User: Which surface does this nanobody cover on its target, the acyl carrier protein of Malacoplasma iowae?

Target sequence: MNIKNDVIKIIKNELNIDLNEKKMGINFKEFGVDSLEIMELIIKIESEFDLSFPDDELLKLKTVNDLIGLIEQIKK

Starting nanobody: QVQLVESGGGLVQAGGSLRLSCAASGSIASRNYSGWYRQAPGKQRELVATITSGGLAVYADSVKGRFTISRDNAKNTVYLQMNSLKPEDTAVYYCRHIDIPRGSSYEYWGQGTQVTVSS

The predicted pose of the binder on its target:
Amino acid sequence: MNIKNDVIKIIKNELNIDLNEKKMGINFKEFGVDSLEIMELIIKIESEFDLSFPDDELLKLKTVNDLIGLIEQIKK
Amino acid sequence: QVQLVESGGGLVQAGGSLRLSCAASGSIASRNYSGWYRQAPGKQRELVATITSGGLAVYADSVKGRFTISRDNAKNTVYLQMNSLKPEDTAVYYCRHIDIPRGSSYEYWGQGTQVTVSS
Repeated sequence: MNIKNDVIKIIKNELNIDLNEKKMGINFKEFGVDSLEIMELIIKIESEFDLSFPDDELLKLKTVNDLIGLIEQIKK
Repeated sequence: QVQLVESGGGLVQAGGSLRLSCAASGSIASRNYSGWYRQAPGKQRELVATITSGGLAVYADSVKGRFTISRDNAKNTVYLQMNSLKPEDTAVYYCRHIDIPRGSSYEYWGQGTQVTVSS
């Protein structure tokens, strides 16, 4: 299982965005993803990875790297 | 087996208010998301607002400060309070509910309720 690659694939499928290393670390809205699109992405992630993000962690998510890190933390 | 029943739509003057309700019946997973979409004639359906089971709400930029999504978990009902309505808010509004019980998601939609805002 490669969490990073799976997340990149989900983002391509859901948002039609091709990620590169630069985009992984910048705020979602810097490359055109608004708060509603982030929530739709979160729903898909929770389903695909069979996990639950607490609301307070959702409020902190700014970047794709944040999302990957949170997934890794919950799965640990 | 979730059924969604929407209500509260209608005709209203610009600047007016409406409150939409979406009552869910049947068994609802503790992990869920609810939201409102709208579809104007000739346009794609767009997400207006979403709310987590814990009450965290997120809005489209076009409705921020005017619309409020809320939920009453005891009644399994989600609300959309729409204030300062504009003609461009005219659309069919759909309630959507997503249950995420275990590595899966189940998506449910209401039949839609018409909101018409006249100038």

Reply: It covers a largely helical patch where the target's hydrophobic L36, M39, I43, L58 and L59 lie among the acidic E40, E46, D50 and D55. All structures and outcomes here are computed rather than measured, so experiments might disagree. Numbering is sequential along each chain, with no antibody scheme, and every mutation is in the binder.

User: G54 in CDR2 grazes target D55, and R102 in CDR3 grazes target D50. What is G54R+R102Y likely to do to binding?

Reply: It is predicted to diminish it greatly, so the starting design remains the running best. The mutant has no reliable pose from which to read contacts. Arginine might seem suited to an acidic neighbour, but the loop may need glycine's flexibility. Either mutation could be responsible.

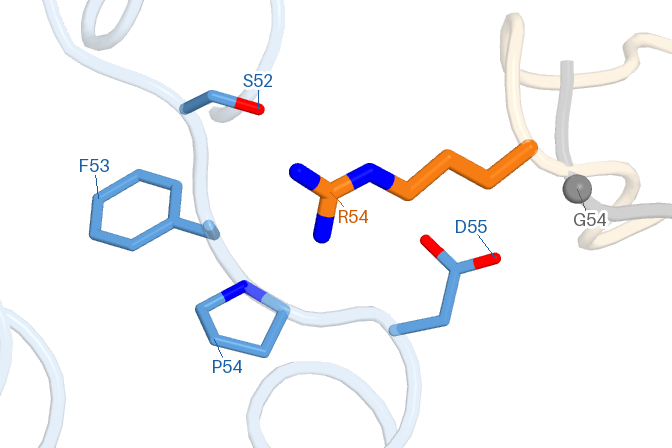
G54R near target S52, F53, P54 and D55, with the old side chain gray, the new one orange and target residues blue. The close-ups each come from a single predicted structure, whose polar contacts are dashed; the text goes by what most predictions agree on, which may be fewer bonds.

User: Y33 in CDR1 lies against target M39, I43 and E46, hydrogen-bonding to E46. S104 in CDR3 skims target S47. Does Y33F+S104T outperform the running best?

Reply: It does in the prediction, and both mutations carry forward. F33 keeps the packing without the hydrogen bond, while T104 still only skims S47. Binder R31 gains a salt bridge to target D55 and loses a hydrogen bond to target S52. Phenylalanine plausibly suits this greasy spot, but neither mutation can be credited alone.

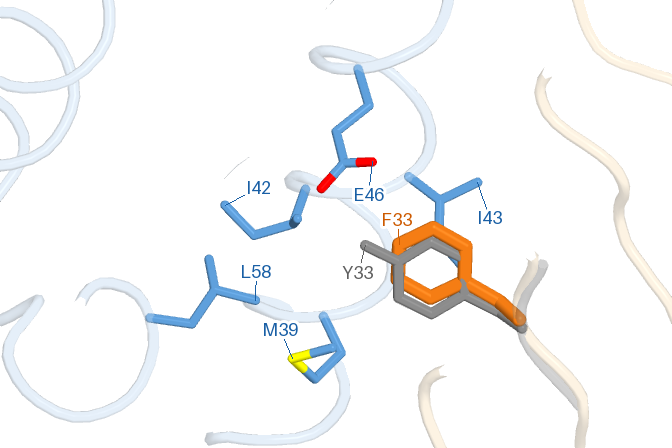
Y33F among target M39, I42, I43, E46 and L58.

User: F33 has that packing, and G103 in CDR3 makes a backbone hydrogen bond to target D50. Rank F33T+G103Q against the running best.

Reply: The running best is predicted to bind far more strongly, and the mutant finds no dependable pose. Threonine probably cannot fill the ring's space, and glutamine may distort the glycine's turn.

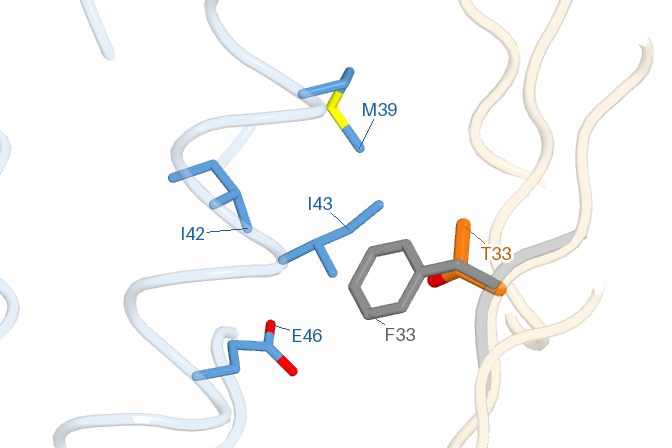
F33T, laid onto the earlier design's pose, beside target M39, I42, I43 and E46.

User: L56 in CDR2 rests on target D55, L58 and L59, and the backbone of S105 in CDR3 hydrogen-bonds to target S47. L56I+S105M: good idea or bad for binding?

Reply: Bad; predicted binding drops steeply, with no trustworthy pose. Isoleucine branches closer to the backbone than leucine and may fit poorly, though methionine could also disturb CDR3.

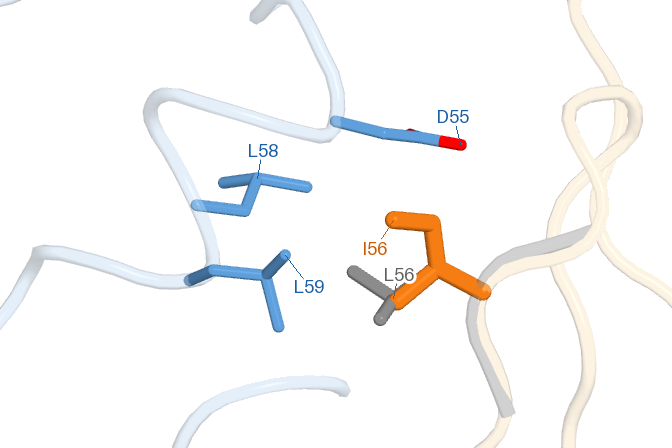
L56I, laid onto the earlier design's pose, beside target D55, L58 and L59.

User: T52 in CDR2 packs against target D55 and hydrogen-bonds to it, alongside L56. Does T52R+L56H favour binding or disfavour it?

Reply: The model strongly disfavours it and cannot place the mutant with confidence. Arginine may be too long for threonine's niche, and histidine is a polar substitute against the target's leucines.

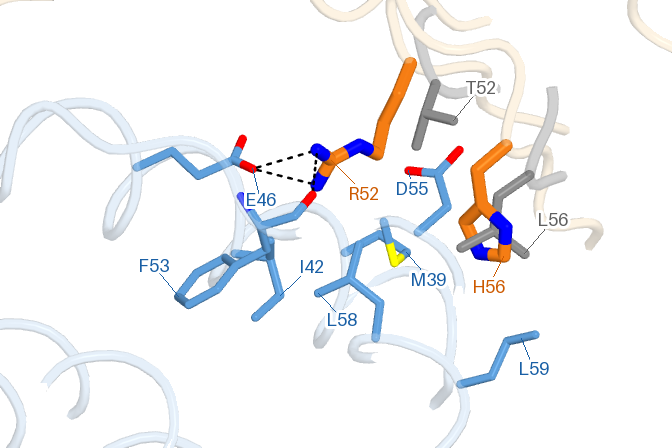
T52R+L56H with target M39, I42, E46, F53, D55, L58 and L59.

User: In CDR2, S53 has no lasting target contact, while V58 sits on target S35, L36 and M39. What should S53D+V58A do?

Reply: It is expected to enhance binding, making this the new running best. D53 has no lasting contact either, and A58 keeps S35 and L36 but loses M39. These contacts do not explain the gain.

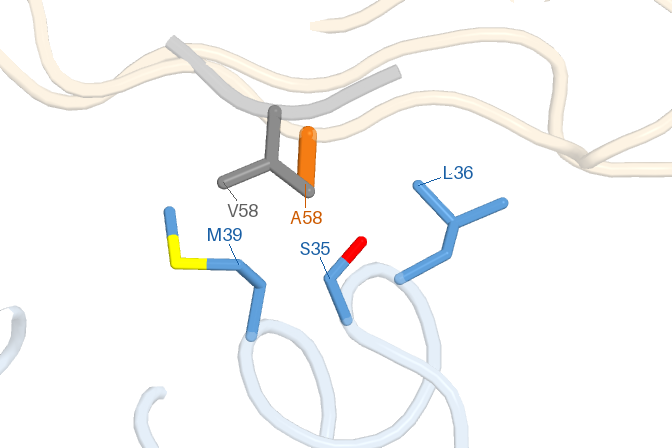
V58A beside target S35, L36 and M39.

User: Y59 in CDR2 brushes target S35 and L36, and I100 in CDR3 packs against target I43 and E46. Is it fair to say Y59M+I100L beats the running best?

Reply: Yes, it is predicted to, so both mutations are kept. M59 remains peripheral, while L100 trades I43 for S47 and holds on to E46. Leucine may follow the helix surface better, although its effect cannot be separated from methionine's.

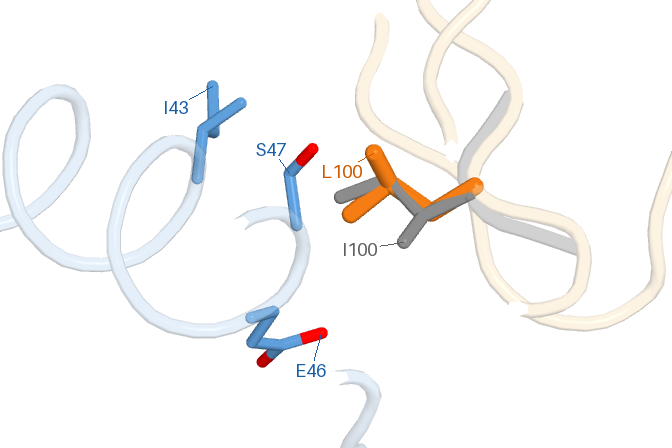
I100L beside target I43, E46 and S47.

User: Binder G55 in CDR2 grazes target D55, and T104 now has no stable contact. Which is predicted to bind more strongly, G55H+T104Q or the running best?

Reply: The running best appears stronger in the prediction and stays. H55 only grazes D55, Q104 skims target S47, and binder T50 picks up packing against target L36. Nothing there accounts for the decline.

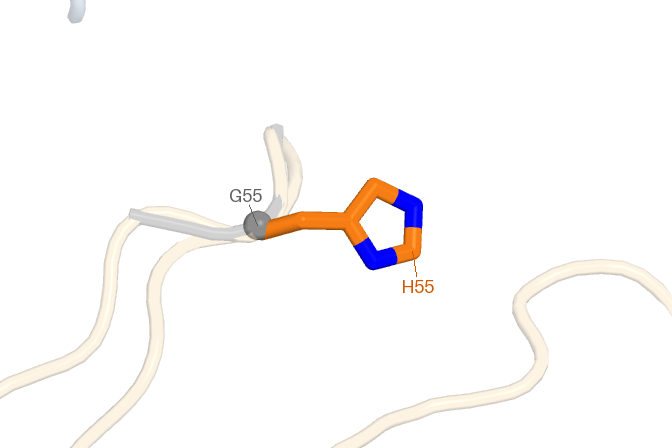
G55H, with no target residue close enough to be drawn.

User: Binder G55 and R102 lightly touch target D55 and D50, respectively. Is G55E+R102K a good idea for binding?

Reply: Neither good nor bad. Predicted binding holds steady, and the running best is unchanged. Both new residues remain on the fringe, which probably explains why an extra acid near D55 is tolerated. Lysine also preserves the positive charge at 102.

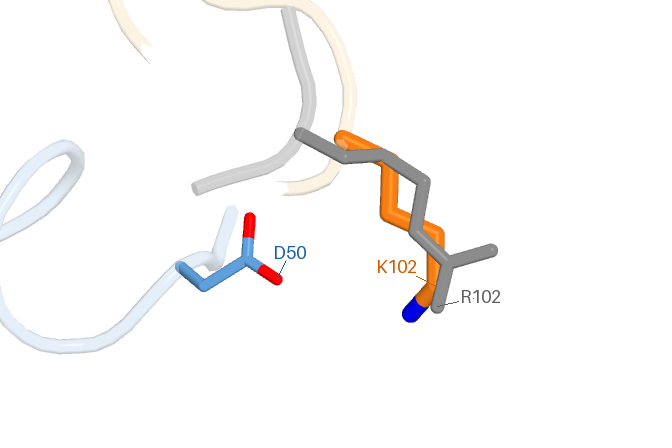
R102K near target D50.

User: Binder F33 now contacts target M39, I42, I43 and E46, with R102 still skirting target D50. Does F33Y+R102G favour binding?

Reply: The prediction leans neither way, so neither mutation is adopted. Y33 regains the hydrogen bond to E46 but loses I42, perhaps an even trade. G102 still skirts D50, and the arginine side chain seems dispensable.

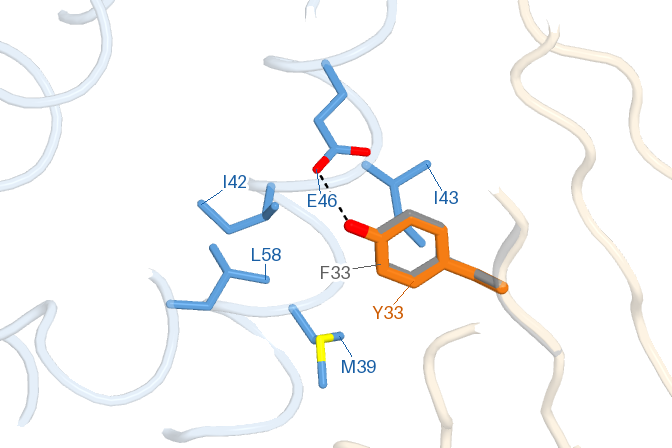
F33Y among target M39, I42, I43, E46 and L58.

User: Binder L56 covers target D55, L58 and L59, and binder A58 touches target S35 and L36. What is the likely effect of L56H+A58V?

Reply: It is predicted to weaken binding a great deal. H56 contacts target D56 instead, V58 moves to target L59, and binder F33 loses target I42, suggesting that the nanobody shifts. Valine sat at 58 in the starting design, so histidine, present in an earlier steep drop, is the likelier cause.

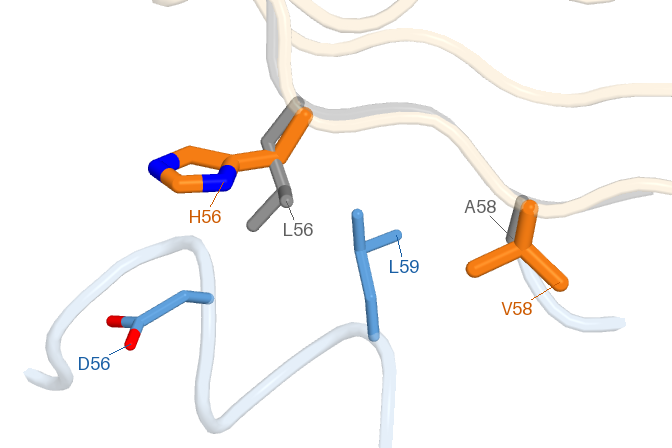
L56H+A58V near target D56 and L59, with the old binder laid onto the new pose.

User: Binder G54 is just within reach of target D55, as binder M59 is of target S35 and L36. Does G54R+M59L outperform the running best?

Reply: No, it is predicted to underperform badly and has no convincing pose. G54R has now fared this way with two different partners, which casts suspicion on replacing that glycine.

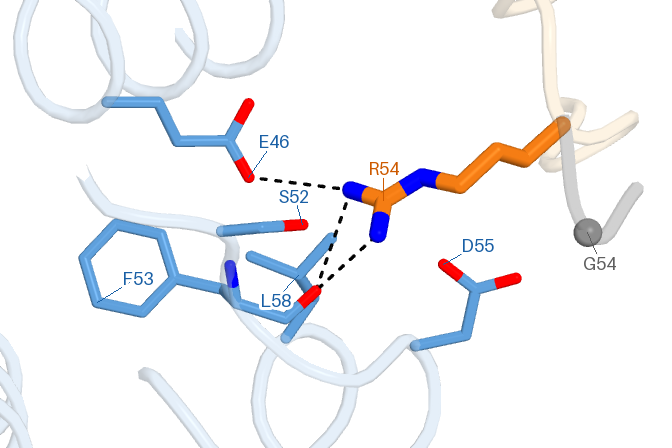
G54R with target E46, S52, F53, D55 and L58.

User: Binder F33 lies on target M39, I42, I43 and E46, and binder A58 on target S35 and L36. How does F33Y+A58V rank?

Reply: It looks equivalent in predicted binding, and the running best stands. Y33 again exchanges I42 for the E46 hydrogen bond, and V58 recovers M39. Restoring both original residues costs nothing evident, so the earlier gains may owe something to S104T and S53D. It also strengthens the case against histidine at 56.

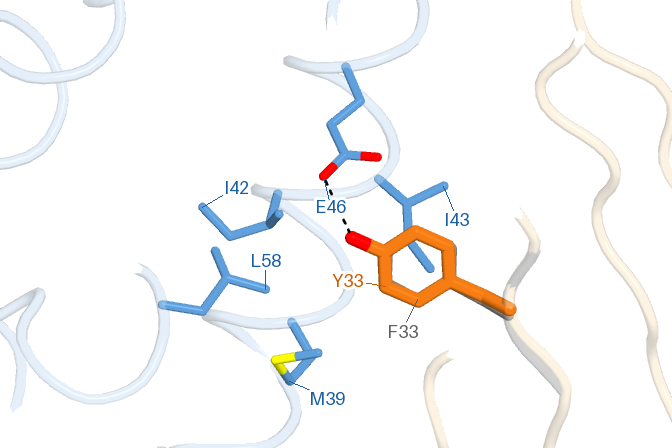
F33Y beside target M39, I42, I43, E46 and L58.

User: Binder A58 meets target S35 and L36, while I98 in CDR3 presses on target I43. A58L+I98V: good or bad for binding?

Reply: Bad; computed affinity falls sharply. Binder L58 reaches target M39 but leaves S35 and L36, V98 only grazes I43, and binder F33 loses target I42. Leucine may be too bulky where alanine and valine fit, and valine may be too short at 98.

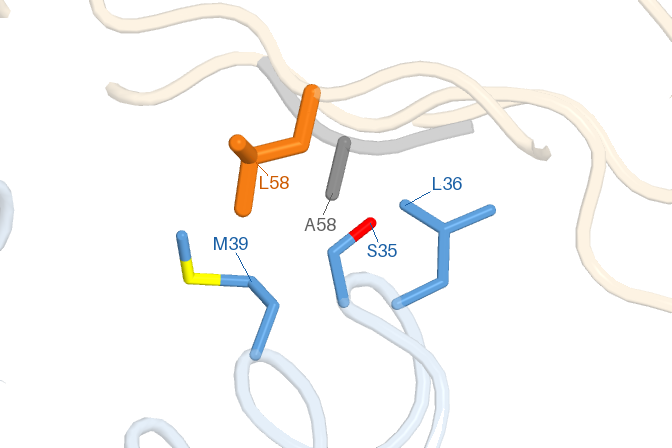
A58L beside target S35, L36 and M39.

User: R31 in CDR1 forms salt bridges with target E46 and D55, packs against target S52 and hydrogen-bonds to the backbone of target F53. Binder G54 borders D55. Does R31Q+G54H favour binding or disfavour it?

Reply: It is heavily disfavoured in the model, with no settled pose. Neutral glutamine cannot make those salt bridges, but the glycine is lost too, so arginine's share is uncertain.

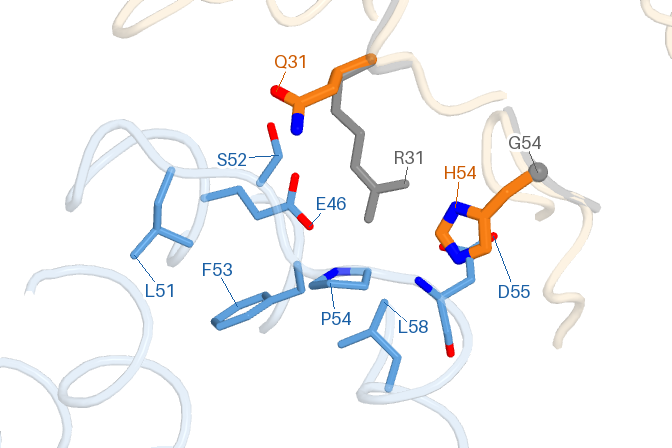
R31Q+G54H, laid onto the earlier design's pose, with target E46, L51, S52, F53, P54, D55 and L58.

User: Binder G54 and R102 have only glancing contact with target D55 and D50. What might G54P+R102K do?

Reply: It is expected to reduce binding steeply, even though P54 packs against D55 and K102 stays near D50. R102K was tolerated in an earlier mutant, which points to proline. Its rigid ring may forbid a backbone shape that glycine allows.

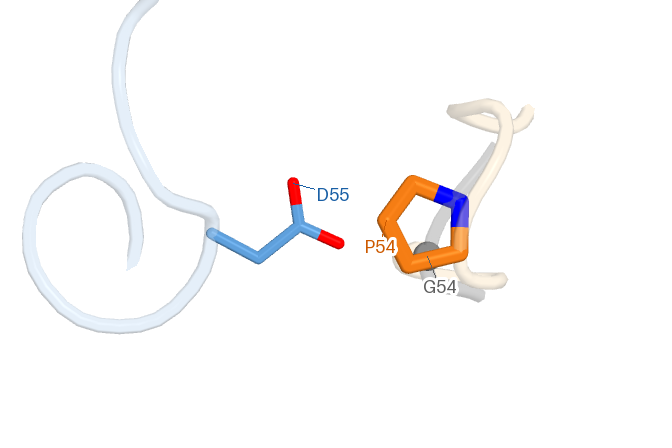
G54P beside target D55.

User: Binder G54 grazes target D55, and its CDR2 neighbour A57 has no persistent target contact. Is G54A+A57V an improvement on the running best?

Reply: No, it is predicted to be far weaker. A54 still grazes D55 and V57 stays clear of the target, so contacts offer no explanation. Even a methyl group at 54 may strain the loop, though valine could contribute.

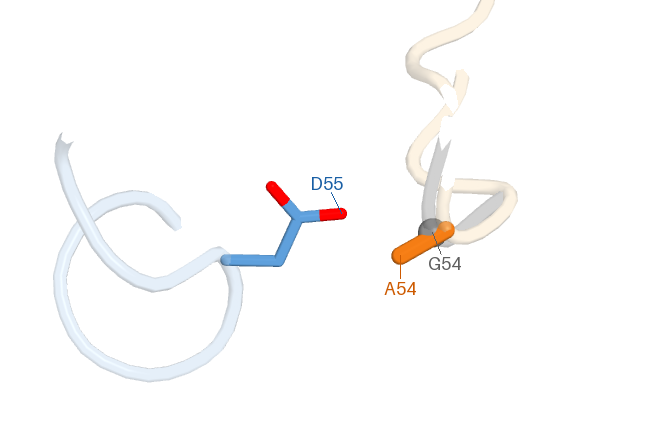
G54A beside target D55.

User: Which design is best overall, and what does this target want from a binder?

Reply: The best carries Y33F+S53D+V58A+Y59M+I100L+S104T. It is predicted to bind far better than the starting design, with a confidently modelled interface.

Final nanobody: QVQLVESGGGLVQAGGSLRLSCAASGSIASRNFSGWYRQAPGKQRELVATITDGGLAAMADSVKGRFTISRDNAKNTVYLQMNSLKPEDTAVYYCRHIDLPRGTSYEYWGQGTQVTVSS

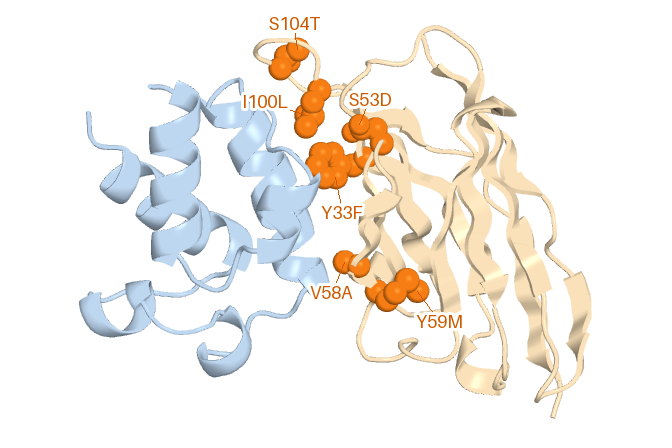
The whole final complex, with the target pale blue, the binder pale orange and side chains that differ from the start as orange spheres.

The predictions favour hydrophobic cover for the target's helices, ringed by partners for its acids. Binder position 33 suits an aromatic ring, phenylalanine or tyrosine, over target M39, I43 and E46. They also favour leucine at 56 against target L58 and L59, alanine or valine at 58 against target S35 and L36, isoleucine at 98 on target I43, and leucine at 100 along target E46 and S47.

Around that core, binder R31 pairs with target E46 and D55, binder T52 hydrogen-bonds to target D55, and the backbone of binder G103 bonds to target D50. Binder R96 pairs with target E40, and framework L47 covers target L36 and E40, though neither is mutated here. Binder position 102 appears permissive, and binder D61 near target D34 remains a possible repulsion.

Above all, the predictions argue against replacing binder G54, since every mutant that does so fares far worse despite how little it touches. They also discourage histidine or isoleucine at 56, bulk at 52 or 58, shrinking 33 or 98, and removing the charge at 31. Because the mutations come in pairs, each of these preferences is an inference.